# Designing a minibinder against a Rhizobium histidine kinase

The target was a histidine kinase, or possibly one domain of it, from an unclassified Rhizobium.

Target sequence: MKRLLIAALAALSFAGFAQAGDIAFPSDAPIAVITFPEPWSAEETETGVQATSPEDAIYLSADVADGKSVDSAVEDAIKFLTDNGVVINADSAKRQDTEINGMPISLIDWSGKDKDGAASIGLAAVVVDEKHILVLTYWGTQGDEDKYDGDVASIIQSIRKAD

Starting minibinder: MSEEDKDRRIARYYIIVIGLYIIVAVKFRQGEDDEDDEDDEDDEIVEELLEELEEIRKEIKGEDDPDEELLDLVEYVLRLFKRR

A model of the two together, with the target as the first chain:
Amino acid sequence: MKRLLIAALAALSFAGFAQAGDIAFPSDAPIAVITFPEPWSAEETETGVQATSPEDAIYLSADVADGKSVDSAVEDAIKFLTDNGVVINADSAKRQDTEINGMPISLIDWSGKDKDGAASIGLAAVVVDEKHILVLTYWGTQGDEDKYDGDVASIIQSIRKAD
Amino acid sequence: MSEEDKDRRIARYYIIVIGLYIIVAVKFRQGEDDEDDEDDEDDEIVEELLEELEEIRKEIKGEDDPDEELLDLVEYVLRLFKRR
């Protein structure tokens, strides 16, 4: 009886493509949960989660770090952007600090360019607890990114501690 | 004094230091691509972050049982970014 129900649930959960809903990450020892609305395409990575909006207008990722690895996580995020042809206008930096679901967050935004024209770039740190920090990476390309500003706000506001 | 207050201070420290690191790392990568001049326009954010770090330093020093390990970290970062 239970084996048939478990098999049915496993078959239902085998979506294998774009998904909405909650992702607890990392899967082996979750420390955070993030929610992506449809029709965003989201998937777990080795260090966290990454997602793209419809039309690939926005890339967003969250990566788990700690006090010893956060600088490497930031370097990896910047390297990812530059490897993808993003050029950041360092003079455009703007900082915002706030709190989401009891967690301090500091966001720095820039303007820049990518292969398709003007781009918006963001890097943020979310302090989940004394041992865990999330490094958020945002990259919006010229075009339809404004269309998804509400989605991005909802995704960031959805980040919360795993329990 | 409370665990909530200690956690909030550690979070403030991390937010400040990560912000400083992000600003420097982005400027360093821009400088590699451009044969540059000096750039003072994001100094405002760096100054704000350093002022916030000074506030943490003062808070720790004013307490009965200061967190010496955090104080050492704060003073190290302040030394790295402050110049004559």

All structures and binding effects described here came from computation, not from experiment.

## The first helix at positions 19 and 14

Gly19Leu, in the binder's first helix, was predicted to impair binding. Gly19 had only grazed the target's Ile108, and the mutant could not be placed on the target with confidence. Glycine has no side chain, so it may have let the helix lie close to a surface with little room to spare. The starting design remained the baseline, the best design so far.

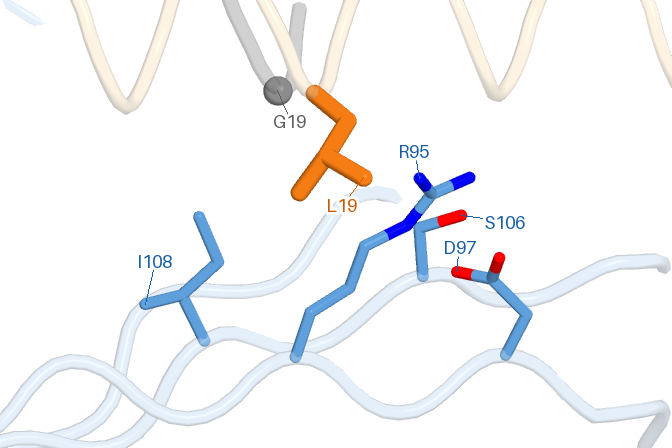
Gly19Leu is shown near the target's Ser106 and Ile108, with the old side chain gray, the new one orange and target residues blue, as in all the close-ups. Only one of the repeated predictions is pictured each time, with dashes for its possible hydrogen bonds; the text counts only contacts that most of the models share.

Tyr14Gln, earlier in the same helix, was predicted to diminish binding. The tyrosine had rested against the target's Gly67 and Ile133, whereas the glutamine mutant gave no reliable model of the complex. A flexible polar side chain was probably a poor substitute for a flat ring on this largely nonpolar patch. Tyr14 stayed.

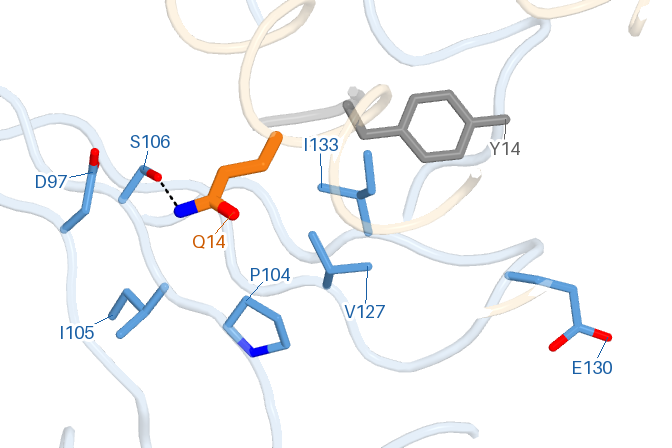
Tyr14Gln is shown with the target's Val127, Glu130 and Ile133.

Tyr14Trp was predicted to boost binding, and this mutant became the baseline. Tryptophan touched the same target residues as tyrosine, Gly67 and Ile133, so the gain did not come from new partners at this position. Its broader ring system may simply have covered them better.

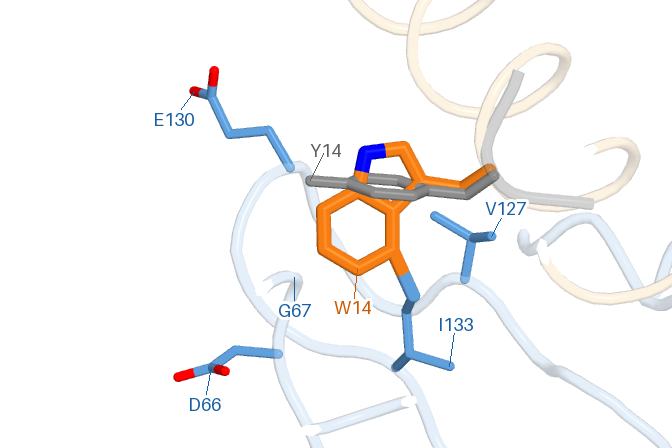
Tyr14Trp is shown with the target's Gly67, Val127 and Ile133.

## The far end of the first helix

The binder's Val26Arg mutation was predicted to impair binding severely. Val26 had nestled among the target's Ile78, Ile88, Ala90 and Trp110, and with arginine there was no dependable bound arrangement. Length and charge could both have been responsible, since burying a charged group among hydrophobic side chains strips away its water and offers little in return. Valine was retained.

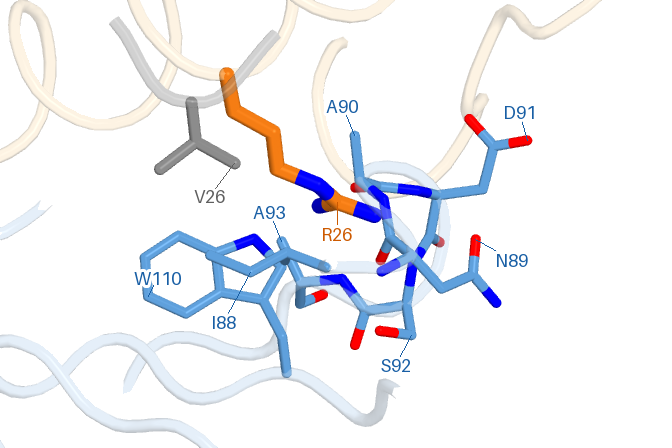
Val26Arg, laid onto the earlier design's pose, is shown with the target's Ile88, Ala90 and Trp110.

Arg29Met was predicted to improve binding and was carried into the baseline. The arginine had formed a salt bridge with the target's Glu75 and leaned on Ile78 and Lys79. Methionine gave up the salt bridge and packed against Glu75 and Ile78. Nearby, the binder's Gln30 gained hydrogen bonds to the target's Thr82 and the backbone of Val86, while Val26 lost touch with Ala90. An exposed salt bridge is often worth little because water competes for both charges, so nonpolar packing and a better-seated neighbour may have outweighed it.

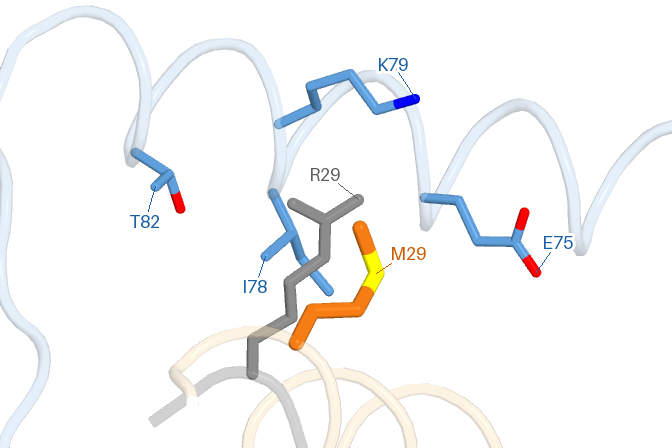
Arg29Met is shown with the target's Glu75, Ile78 and Lys79.

With Ile23Leu, predicted binding was essentially unchanged. Both side chains lay against the target's Ile108, which suggested that this contact was not sensitive to where the side chain branched. The baseline kept isoleucine.

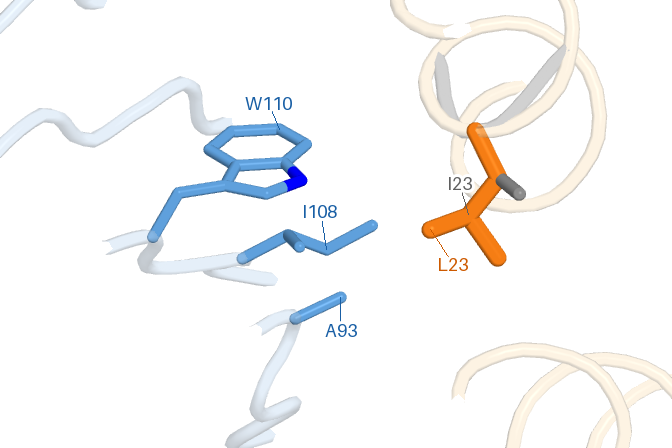
Ile23Leu is shown with the target's Ile108 and Trp110.

Gln30Glu was predicted to diminish binding. The binder's glutamine had hydrogen bonded to the target's Thr82 and to the backbone of Val86 and Ile88, while also packing on Ile88. Glutamate kept the Ile88 contacts and touched Val87, but lost the bonds to Thr82 and Val86. A glutamine amide can both donate and accept hydrogen bonds, whereas a charged carboxylate only accepts them, which may explain the poorer fit to this loop. The mutation was dropped.

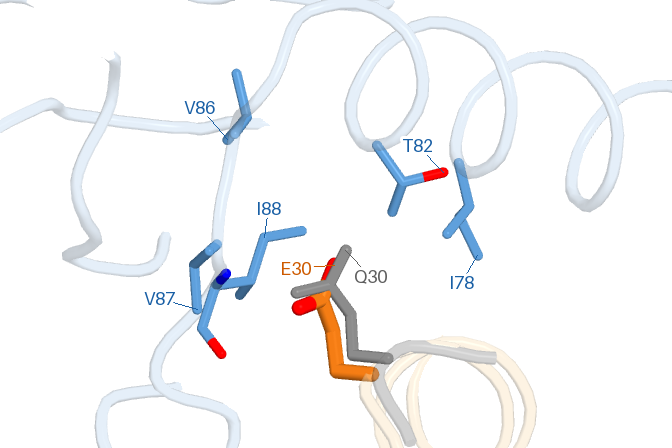
Gln30Glu is shown with the target's Thr82, Val86, Val87 and Ile88.

At the same position, Gln30Arg was predicted to impair binding sharply. In place of glutamine's hydrogen-bonded arrangement, the model offered no trustworthy placement of the binder. Arginine is a capable donor, so donation alone was evidently not enough, and the site seemed to disfavour a charge of either sign. Gln30 remained.

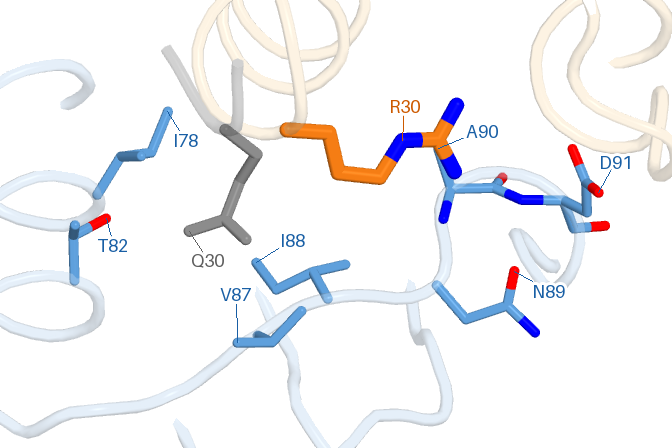
Gln30Arg, laid onto the earlier design's pose, is shown with the target's Thr82, Val87 and Ile88.

## The loop after the first helix

Glu41Asn left predicted binding about where it was. The binder's glutamate had only brushed the target's Asp91 and Ala93. Asparagine packed on Ala93, and its backbone hydrogen bonded to that of Asp91. Such contacts in a loop at the rim of the interface may barely repay the cost of holding the loop still. The mutation was not adopted.

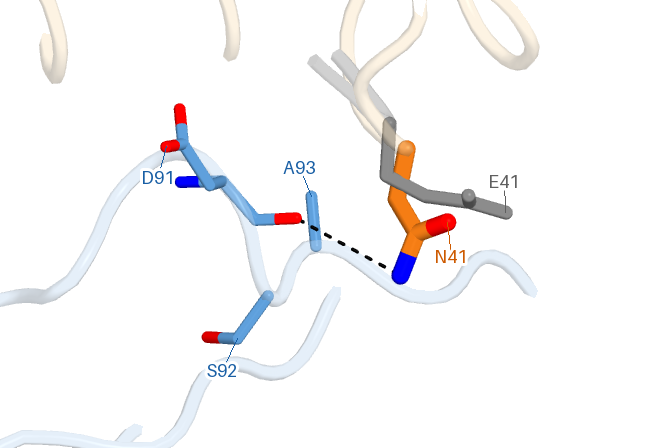
Glu41Asn is shown with the target's Asp91, Ser92 and Ala93.

## The two ends of the helical contact

Trp14Arg was predicted to diminish binding greatly. Arginine abandoned the target's Gly67 and Ile133, instead touching Val127 and hydrogen bonding to the backbone of Glu130. Elsewhere, the binder's Ala11 lost contact with Val127, and its Lys27 gained a salt bridge to Asp91. The new polar contacts apparently could not replace the ring. Together with the glutamine result, this pointed to a need for a large aromatic face, and Trp14 was kept.

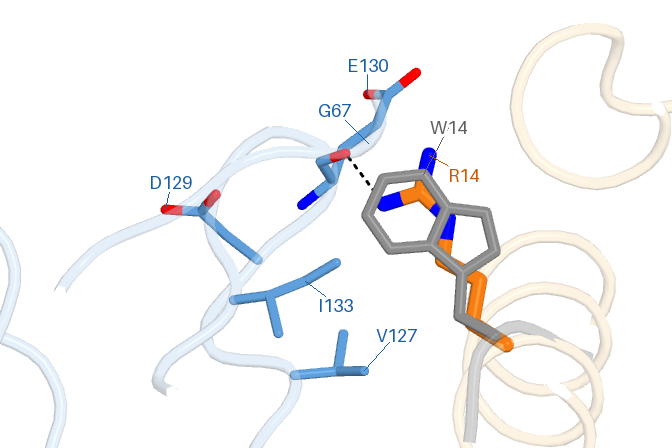
Trp14Arg is shown with the target's Gly67, Val127, Glu130 and Ile133.

Gln30Tyr made no appreciable difference to predicted binding. Tyrosine kept the hydrogen bond to the backbone of the target's Val86 and lost those to Thr82 and Ile88, but spread across Thr82, Val86, Val87 and Ile88. Extra packing seemed to balance the missing bonds. Because so large a residue was tolerated, bulk alone was unlikely to explain the arginine result at this position. The baseline still carried glutamine.

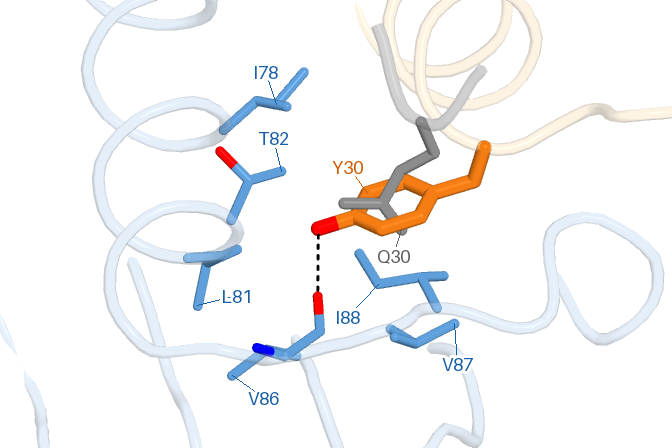
Gln30Tyr is shown with the target's Thr82, Val86, Val87 and Ile88.

## Where the helix crosses the target's strands

Ile15Ala was predicted to boost binding, giving a new baseline. The binder's isoleucine had contacted the target's Pro104, Ile105, Ser106 and Val127, while alanine reached only Pro104 and Ile105. However, the binder's Arg12 now met Pro104 and its Ile22 met Ala124, although Tyr21 stopped packing on Glu75. The smaller side chain, which also favours a helical backbone, may have let the helix settle more closely onto the strands. A residue with many contacts can still be too large for its site.

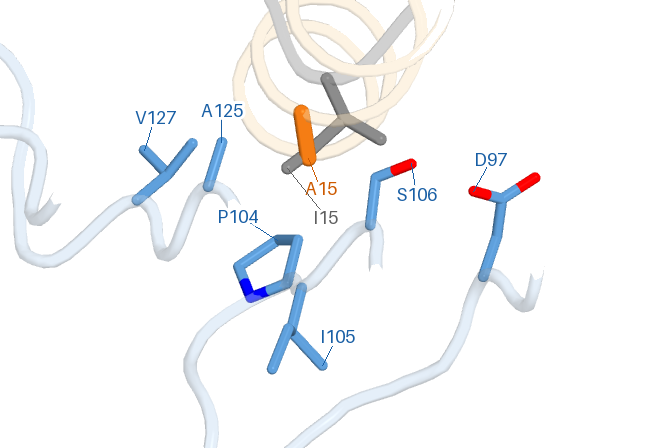
Ile15Ala is shown with the target's Pro104, Ile105, Ser106 and Val127.

Ala15Phe was predicted to impair binding heavily. Alanine had fitted against the target's Pro104 and Ile105, but the phenylalanine mutant yielded no convincing complex. Predicted binding at this position thus fell as size rose from alanine through isoleucine to phenylalanine, consistent with a tight space. Ala15 stayed.

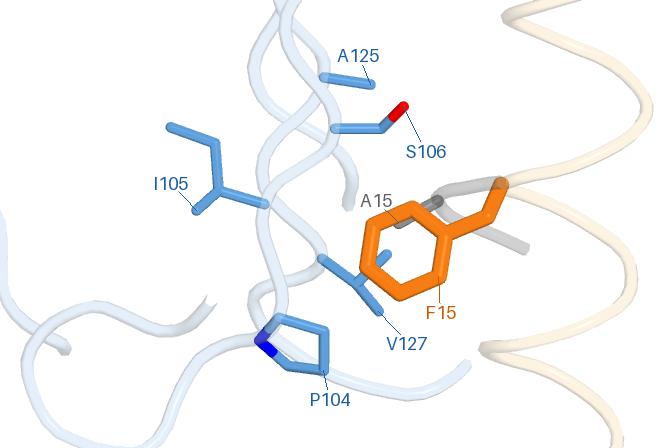
Ala15Phe is shown with the target's Pro104, Ile105 and Ser106.

For the binder's Ile22Trp, the mutation was predicted to diminish binding substantially. Isoleucine had occupied a hydrophobic pocket formed by the target's Val74, Ile108, Trp110, Leu123 and Ala124. Tryptophan lost Ile108 but reached Ile78 and Val135, and it hydrogen bonded to the backbone of Val74. Meanwhile, the binder's Arg12 and Ala15 came away from Pro104, and Ala15 also left Ile105. The large ring probably levered that stretch of helix off the strands, so isoleucine was retained.

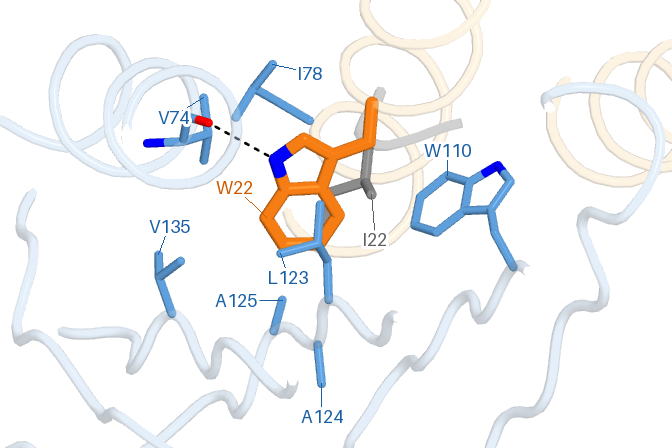
Ile22Trp is shown with the target's Val74, Ile78, Trp110, Leu123 and Val135.

Ile22Asp was predicted to impair binding severely as well. Isoleucine's packing gave way to a model with no reliable binding position. Aspartate would have underfilled the target's pocket and buried a negative charge among nonpolar groups. The site appeared to require both hydrophobicity and the proper size, and the baseline was unchanged.

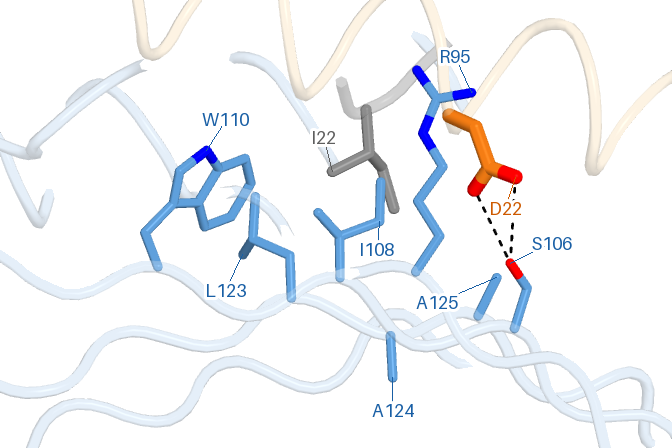
Ile22Asp is shown with the target's Ile108, Trp110, Leu123 and Ala124.

Gly19Tyr was predicted to diminish binding markedly and was discarded. Glycine had made only faint contact with the target's Ser106 and Ile108, whereas tyrosine packed on Arg95 and Ile108 and hydrogen bonded to Asp97. The binder shifted as a whole, however. Its Trp14 picked up the target's Asp66 and Val70, while Arg12 and Ala15 lost their hold on the Pro104 region. As with leucine, added bulk here seemed incompatible with a close-lying helix.

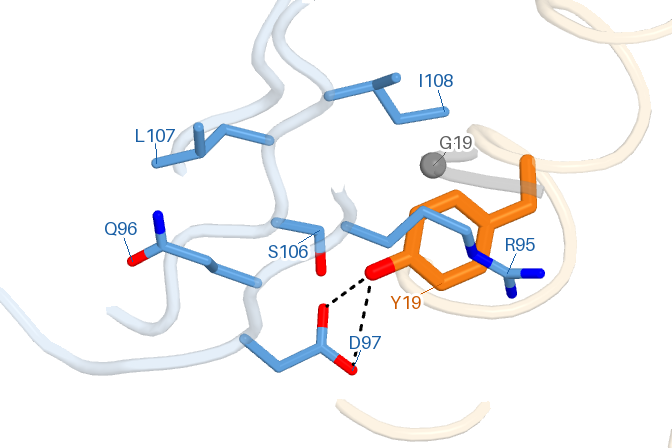
Gly19Tyr is shown with the target's Arg95, Asp97, Ser106 and Ile108.

## The assembled interface

The best design overall combined Tyr14Trp, Ile15Ala and Arg29Met. Its interface was modelled with confidence, and it was predicted to bind far better than the starting design.

Final minibinder: MSEEDKDRRIARYWAIVIGLYIIVAVKFMQGEDDEDDEDDEDDEIVEELLEELEEIRKEIKGEDDPDEELLDLVEYVLRLFKRR

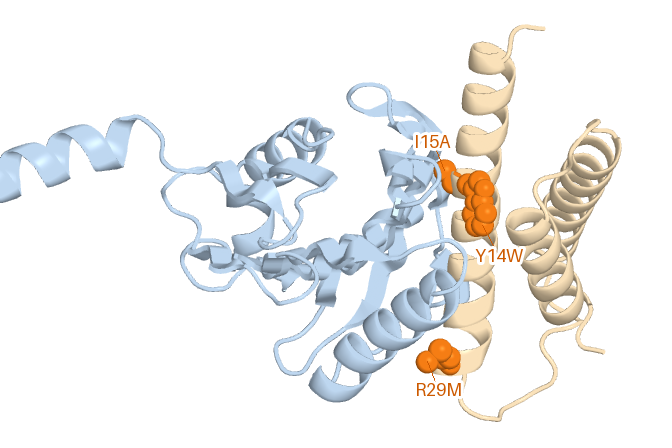
The final complex is shown with the target pale blue, the binder pale orange and the side chains that differ from the start as orange spheres.

The predictions favoured a first helix that lay close to the target and presented a mostly nonpolar face. On the binder, they called for a large aromatic at position 14, with tryptophan the best tried, against the target's Gly67 and Ile133. Positions 15 and 19 did best as alanine and glycine, facing the target's strands from Pro104 to Ile108. Ile22 and Val26 supplied moderately sized hydrophobic side chains on the surface around the target's Trp110. The binder's Ile18 and Tyr21 also lined the interface but were never varied.

Toward the end of that helix, the models preferred methionine to arginine at position 29, beside the target's Ile78. At position 30 they favoured an uncharged residue, glutamine or tyrosine, able to hydrogen bond to the target's backbone at Val86. Binder positions 23 and 41 tolerated the modest changes tried. The features to avoid, by these predictions, were bulk at positions 15 and 19, an oversized ring at 22, flexible polar side chains at 14, and charge at 22, 26 or 30.